The target is a protein containing an FeS cluster biogenesis domain. The site, bound here by a 126-residue nanobody in the model, comprises a short helix, neighboring loops and part of a strand.

Target sequence: MELLLTEEAKEKLQNQINEGEQVLLDIEDGDGPFADSLVTCQLDTSFRLIIVKKNTTKDLSLYTEKVKTPIGVIWIKKSALIYMDNPTTIAVEPTYKSLQLKGASGLLKGNLQIMHAE

Starting nanobody: EVQLVESGGGLVQAGDSLRLSCTASGRTSSISKMAWFRQAPGKEREFVSVILLEYGVTDYADSVRGRFSISADSAKNTVYLQMNSLKPEDTAVYYCAVILNYRGSYPRLPESYAHWGQGTQVTVSS

The predicted pose of the binder on its target:
Amino acid sequence: MELLLTEEAKEKLQNQINEGEQVLLDIEDGDGPFADSLVTCQLDTSFRLIIVKKNTTKDLSLYTEKVKTPIGVIWIKKSALIYMDNPTTIAVEPTYKSLQLKGASGLLKGNLQIMHAE
Amino acid sequence: EVQLVESGGGLVQAGDSLRLSCTASGRTSSISKMAWFRQAPGKEREFVSVILLEYGVTDYADSVRGRFSISADSAKNTVYLQMNSLKPEDTAVYYCAVILNYRGSYPRLPESYAHWGQGTQVTVSS
């Protein structure tokens, strides 16, 4: 799996990551340490980035795919891989300047949100 | 070109199990995902299950989760669907389909699939 960043996406993400923090590419499928109890059998794909503090006690075992990127390592949730193209690109939407997730199949996530977790 | 042949369909009673197979031939090295869809009479084709071959990652429709299991045998270019605890509402033609070249971020949509088999009938009587 390759994960690409546009220059604008790289710049935007670098400003939000502190030293030693881990970056996760997540899918809200109701599983894992960041799951919201309100998220159930959703039909749409709900990608997000999670920035986890250096000293987290959360169990990150679901994030098994290590990908090197220009901003460092991003760990991808195993269940997310089946909804991704190879390569997948993190880009910036030109009108609202939000992050997007894109691939050869088109737009995977139009507003890729960043969650800062404990 | 990829060709897909399904087998293993039949008539069974509710609560029974069946195992479907789908064998791929031709240019199989470009296959990234293999999936099962089904279509009941008068209904649209619906997603059942998919496997991402490289990583062994699977996904299932909610209606079959916990009852059906998808697996692959790369040595035989074959994917299987193990169907347990079958119900009359599982009655349908089951189709095998593939996604090529690491494309298809929407694996639950039939439009994402490049090639389809001809289908195998599964009938579950009460």

Every structure and every effect on binding described here is computed rather than measured. Numbering runs sequentially along each chain, without an antibody scheme. Mutations are always in the binder, and each mutant is compared with the reference, the best design so far.

## Mutant 1: positions 102 and 103

In CDR3, Tyr102 changes to Trp and Arg103 to Tyr. Tyr102 rests against target Asn86, while Arg103 grazes target Asp85 and Ser105. Taken on its own, this pair is predicted to favor binding, and the mutant becomes the reference. Trp102 adds contact with target Met1 and a backbone hydrogen bond with Asn86; Tyr103 meets target Ala104 and bonds through its backbone to Ser105. Either ring may help by covering more surface.

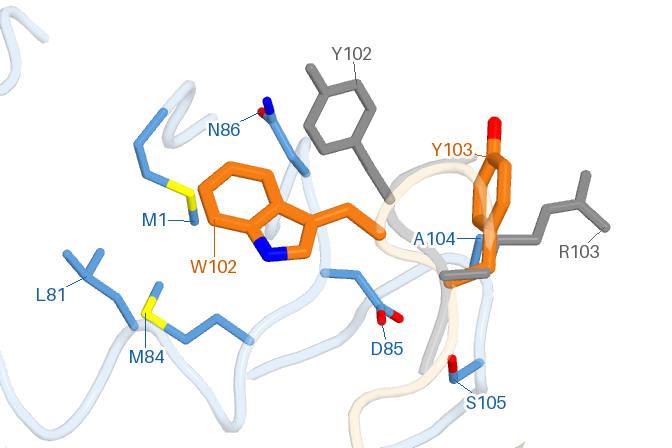
Tyr102 to Trp and Arg103 to Tyr near target Met1, Asn86 and Ala104, with old side chains gray, new ones orange and target residues blue. Throughout, dashed lines are the polar contacts of just the one model drawn; only those that persist from model to model count as bonds in the text.

## Mutant 2: positions 55 and 57

In CDR2, Tyr55 changes to Asn and Val57 to Thr. Tyr55 hydrogen-bonds to target Glu65 and the Met1 backbone and lies against Leu81; Val57 contacts target Lys78, Ser79 and Ile82. As a variant of the reference, this is a much weaker predicted binder. Asn55 hardly reaches the target and Thr57 retains only Ile82, suggesting a loss of both reach and nonpolar packing.

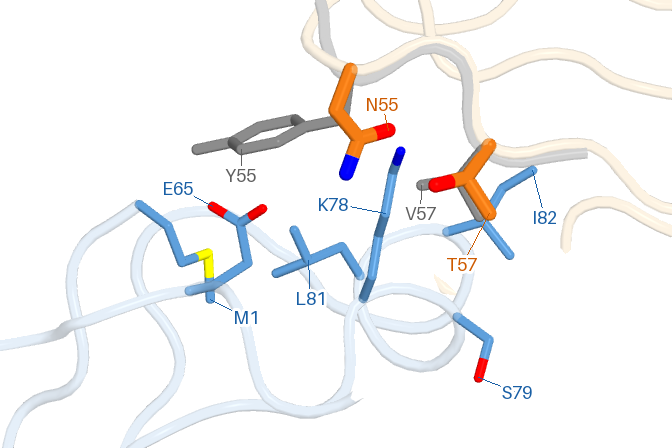
Tyr55 to Asn and Val57 to Thr near target Glu65, Leu81 and Ile82.

## Mutant 3: positions 102 and 107

Trp102, against target Met1 and Asn86, changes to Gln, and Pro107, against target Tyr83, to Ile. Carrying both, the modelled complex appears about as stable as the reference, which is retained. Gln102 makes only glancing contact, but Ile107 adds target Ile82. A loss may be offsetting a gain.

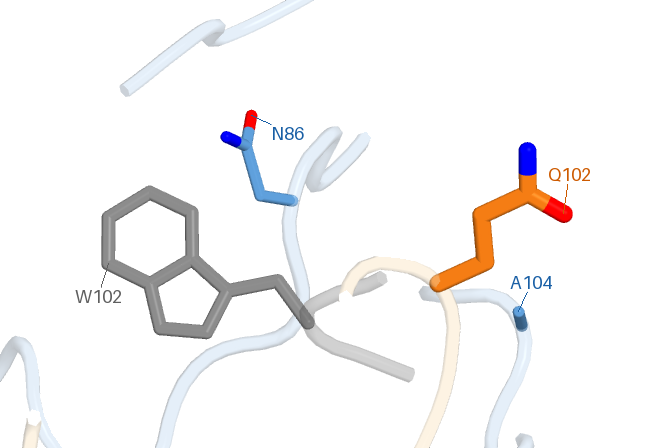
Trp102 to Gln near target Asn86 and Ala104, with the old binder laid onto the new pose.

## Mutant 4: positions 55 and 107

Tyr55, which spans target Met1, Glu65 and Leu81, changes to Thr, and Pro107, beside target Tyr83, to Ala. If these mutations are made, the binder is expected to bind much worse. No reliable pose emerges, so contacts offer no explanation, although both replacements are smaller and could leave gaps.

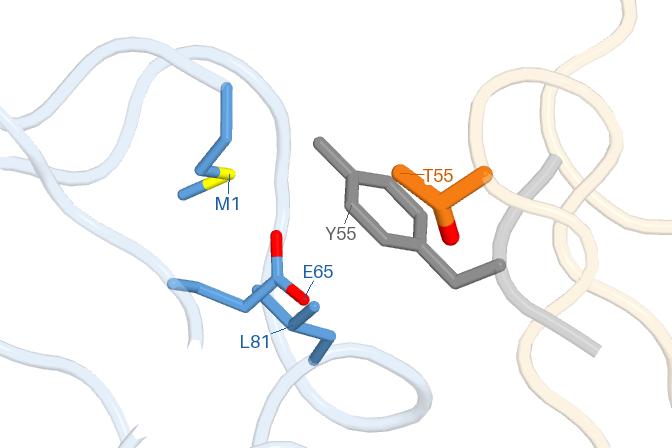
Tyr55 to Thr near target Met1, Glu65 and Leu81.

## Mutant 5: positions 57 and 104

Val57, on target Lys78, Ser79 and Ile82, changes to Ile, and Gly104, which brushes target Asp85, to Tyr. In the presence of this pair, predicted binding is greatly diminished. The model cannot place the binder with confidence. Crowding is plausible, particularly where a ring replaces glycine.

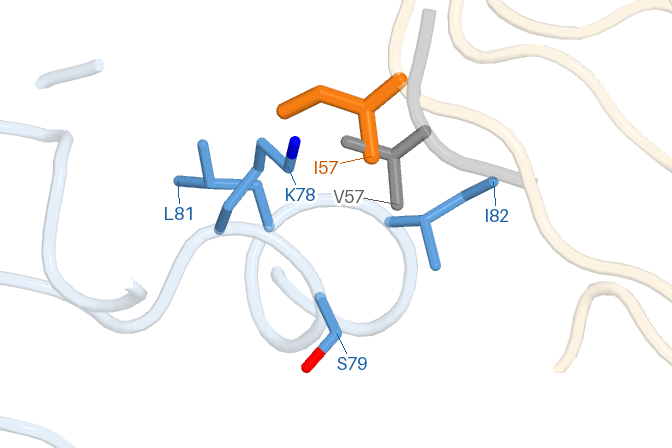
Val57 to Ile near target Lys78, Ser79 and Ile82.

## Mutant 6: positions 52 and 106

Leu52 changes to Val and Tyr106 to Met. Leu52 covers target Leu81 and Ile82; Tyr106 touches target Asp44 and Ser105 and hydrogen-bonds to the Leu107 backbone. Taken together, the mutations appear to strongly disfavor binding in the model. Val52 misses Leu81, Met106 finds no lasting partner, and binder Val50 leaves target Ile82. Thinner hydrophobic packing may outweigh small gains elsewhere.

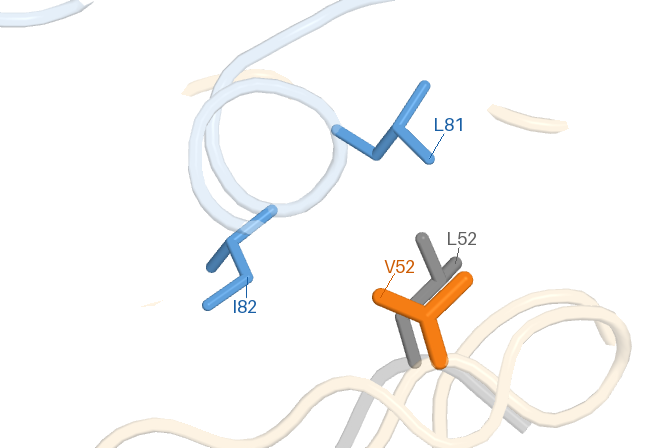
Leu52 to Val near target Leu81 and Ile82.

## Mutant 7: positions 55 and 108

Tyr55, bonded to target Met1 and Glu65, changes to Trp, and Arg108, which skims target Leu43 and Tyr83, to Leu. This variant of the reference is predicted to be a far weaker binder. Leu108 meets target Tyr83, and Trp55 keeps the Glu65 bond but loses the one to Met1. Binder Val57 and Ser105 also give up packing, so the larger ring may disturb the fit.

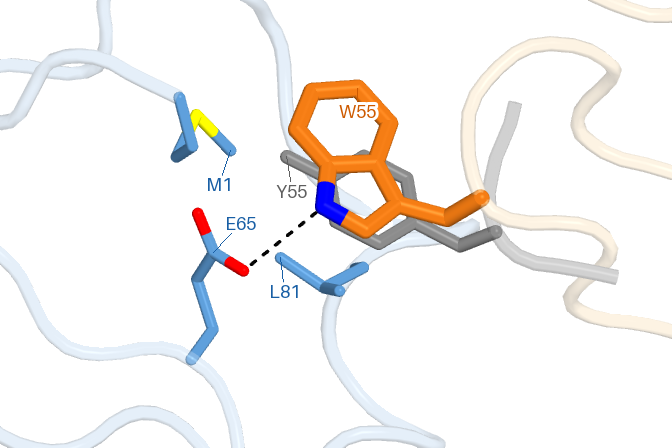
Tyr55 to Trp near target Met1, Glu65 and Leu81.

## Mutant 8: positions 55 and 103

Tyr55, with its bonds to target Met1 and Glu65, again changes to Trp, while Tyr103, on target Ala104 and Ser105, reverts to Arg. With these mutations, the computed complex appears far less stable than the reference. Arg103 makes little contact. Once more the Met1 bond disappears and binder Ser105 leaves target Met84, which casts suspicion on Trp55, the shared mutation.

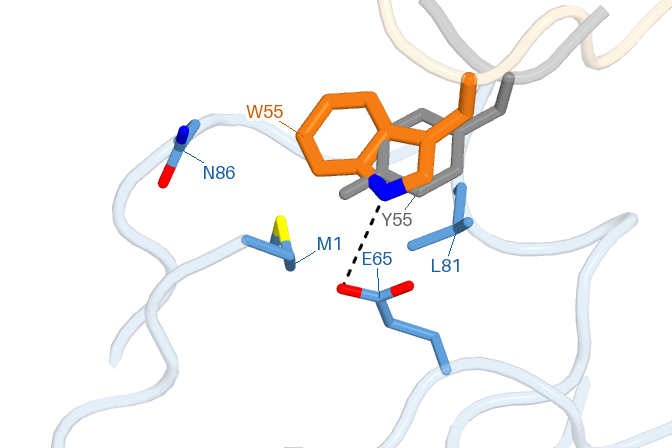
Tyr55 to Trp near target Met1, Glu65, Leu81 and Asn86.

## Mutant 9: positions 52 and 106

Leu52, on target Leu81 and Ile82, changes to Met, and Tyr106, bonded to target Leu107, to Asn. If both are introduced, the binder is predicted to bind much worse. Met52 keeps both partners, but Asn106 touches only target Leu43, and binder Ser105 loses target Met84. The short amide may leave this part of CDR3 poorly supported.

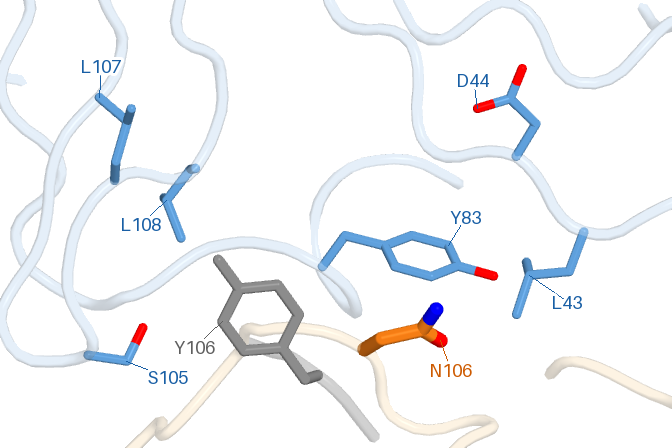
Tyr106 to Asn near target Leu43, Asp44 and Leu107.

## Mutant 10: positions 50 and 105

Val50, on target Ile82, changes to Thr, and binder Ser105 to Asn. The serine nestles against target Met84 and Leu108, its backbone bonded to Asp85. In their presence, modelled binding appears diminished. Thr50 keeps its contact, while Asn105 gains target Ser105 but loses Met84. Either a hydroxyl beside hydrophobic Ile82 or extra bulk at 105 could be responsible.

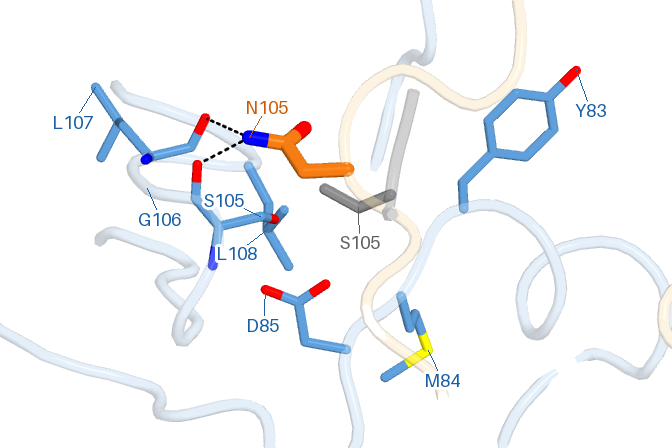
Binder Ser105 to Asn near target Met84, Asp85 and Leu108.

## Mutant 11: positions 52 and 108

Leu52, against target Leu81 and Ile82, changes to Phe, and Arg108, loosely beside target Tyr83, to Tyr. On its own, this pair is predicted to strongly disfavor binding. The pose is too uncertain to interpret, though a rigid ring may not fit the space leucine fills.

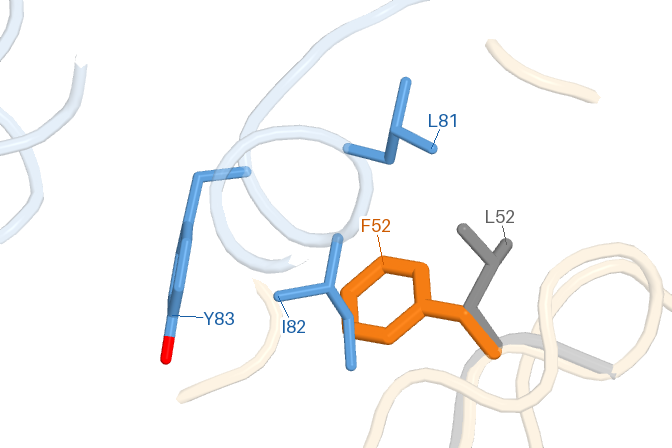
Leu52 to Phe near target Leu81 and Ile82, with the mutant laid onto the earlier design's pose.

## Mutant 12: positions 102 and 105

Trp102, on target Met1 and Asn86, changes to Asn, and binder Ser105, against target Met84 and Leu108, to Glu. Relative to the reference, this is a much weaker predicted binder. No dependable pose is found. Glutamate would bring charge beside nonpolar residues and acidic target Asp85, a possible cause.

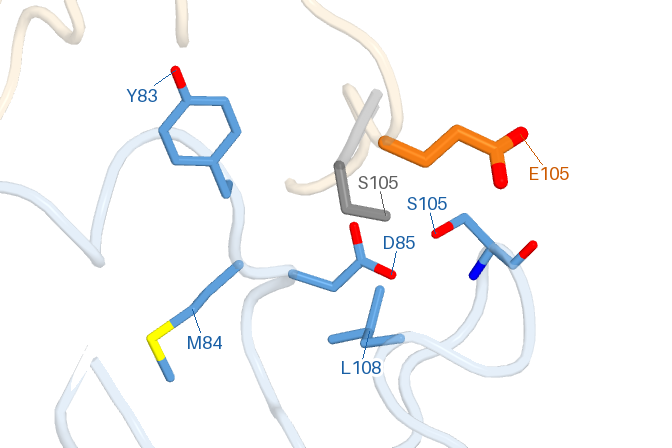
Binder Ser105 to Glu near target Met84, Asp85 and Leu108.

## Mutant 13: positions 55 and 102

Tyr55 changes to Asn and Trp102 to Arg. Both rings touch target Met1, with the first also on Glu65 and Leu81 and the second on Asn86. Carrying this pair, the complex is predicted to be far less stable than the reference. Its geometry is unresolved, but removing two broad contact surfaces is a likely cost.

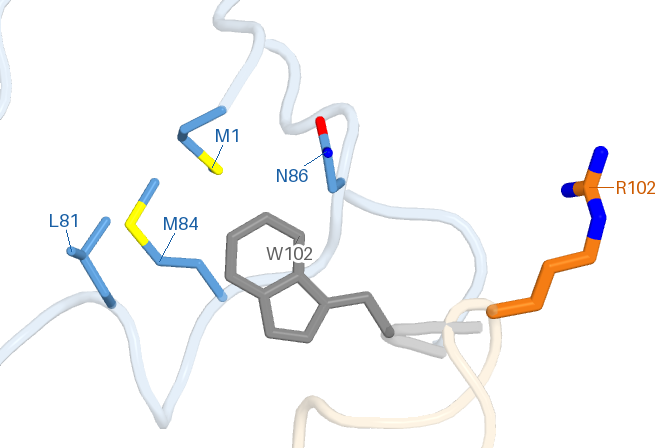
Trp102 to Arg near target Met1 and Asn86, with the mutant laid onto the earlier design's pose.

## Mutant 14: positions 57 and 59

Val57, against the target helix and Ile82, changes to Phe, and Asp59, hydrogen-bonded to target Tyr83, to Glu. With these mutations made, the binder is expected to bind far worse. There is no trustworthy pose to inspect; both side chains may be too long for their places.

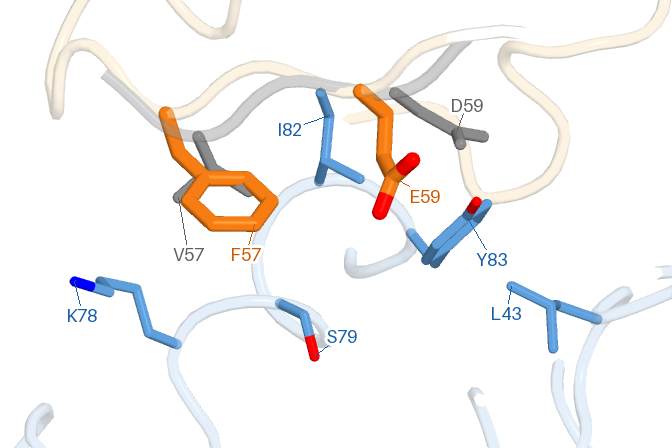
Val57 to Phe and Asp59 to Glu near target Lys78, Ile82 and Tyr83.

## Mutant 15: positions 106 and 107

Tyr106, which contacts target Asp44, Ser105 and Leu107, changes to Arg, and Pro107, on target Tyr83, to Val. In the presence of both, predicted binding is enhanced, and this mutant becomes the reference. Arg106 only brushes target Leu107, but Val107 touches both Ile82 and Tyr83, as isoleucine did. Binder Lys33, in CDR1, gains a bond to the target Met84 backbone. Branched nonpolar packing probably helps, although the two mutations cannot be separated.

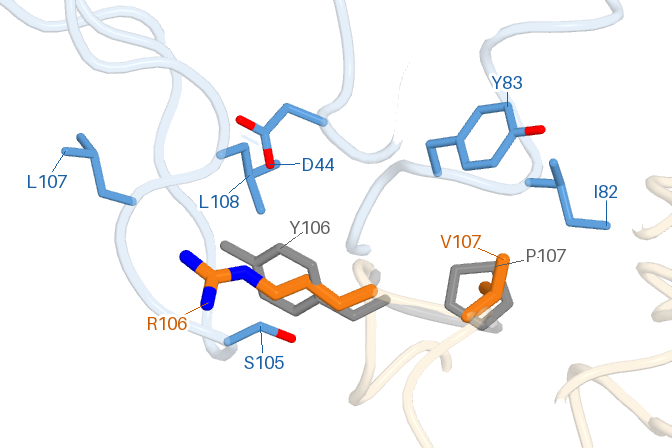
Tyr106 to Arg and Pro107 to Val near target Ile82, Tyr83 and Leu107.

## Mutant 16: positions 102 and 104

Trp102, on target Met1, Asp85 and Asn86, changes to Lys, as does Gly104, whose backbone bonds to target Asp85. Taken together, they appear to strongly disfavor modelled binding. Lys102 keeps only Asn86, Lys104 loses the bond, and binder Lys33 loses both of its bonds to the target backbone. As with tyrosine, a side chain at 104 may prevent close approach.

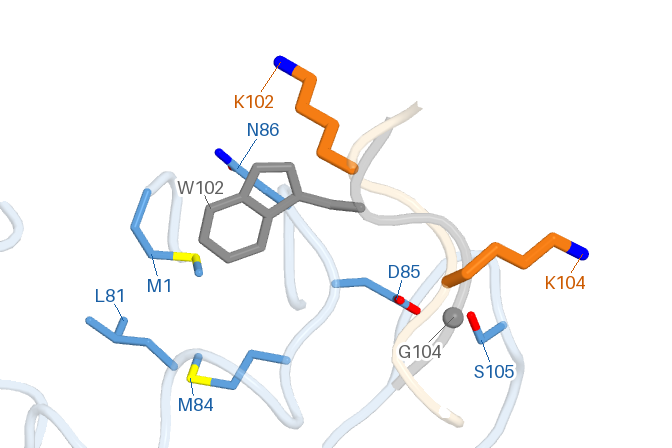
Trp102 to Lys and Gly104 to Lys near target Met1, Asp85 and Asn86.

## Mutant 17: positions 103 and 111

Tyr103, on target Ala104, reverts to Arg, and Glu111, which has no persistent target contact, changes to Ser. As a variant of the reference, this is a stronger predicted binder, and it replaces the reference. Arg103 keeps Ala104, Ser111 stays off the target, and Trp102 regains its backbone bond with target Asn86. The contacts explain little, though added net positive charge may suit the nearby target Asp85.

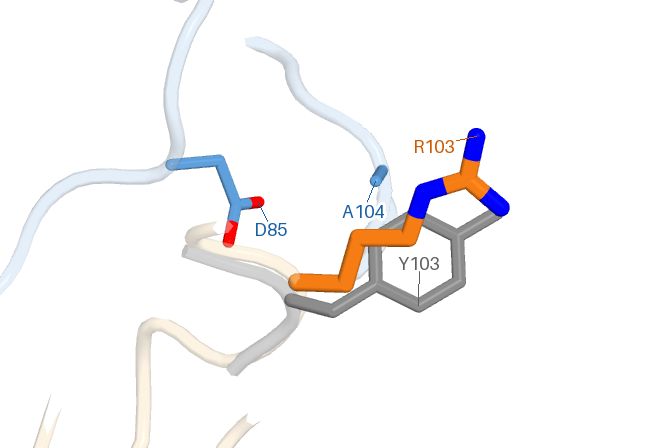
Tyr103 to Arg near target Asp85 and Ala104.

## What the target wants

Mutant 17 is the best design overall, with a confidently modelled interface and much better predicted binding than the start. It carries Tyr102 to Trp, Tyr106 to Arg, Pro107 to Val and Glu111 to Ser.

Final nanobody: EVQLVESGGGLVQAGDSLRLSCTASGRTSSISKMAWFRQAPGKEREFVSVILLEYGVTDYADSVRGRFSISADSAKNTVYLQMNSLKPEDTAVYYCAVILNWRGSRVRLPSSYAHWGQGTQVTVSS

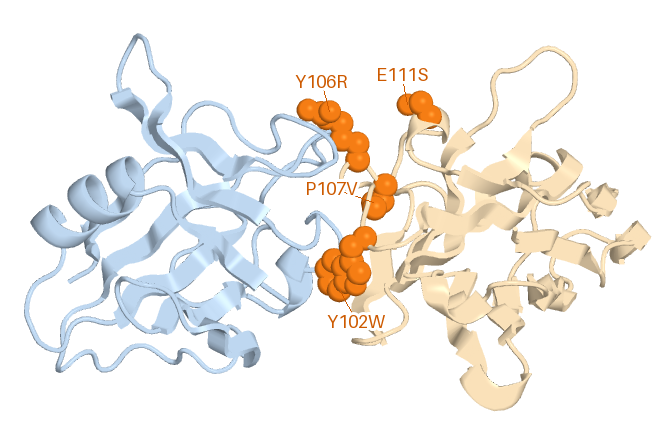
The final complex, with the target pale blue, the binder pale orange and side chains that differ from the start as orange spheres.

Because all mutations came in pairs, individual preferences remain inferences. The predictions favor aliphatic side chains around target Leu81, Ile82 and Tyr83, supplied by binder Val50, Leu52, Val57 and Val107. They also favor Tyr55 reaching target Glu65, Asp59 bonding to target Tyr83, and Lys33 bonding to the target backbone.

In CDR3, the predictions favor a broad Trp102 over target Met1 and Asn86, and small Gly104 and Ser105 that bring the backbone up to target Asp85. Arginine suits positions 103 and 106, with Arg106 bonding to the target Leu107 backbone in the final model. The predictions argue against replacing Tyr55, reshaping the side chains at 52 and 57, and adding bulk or charge at 104 and 105.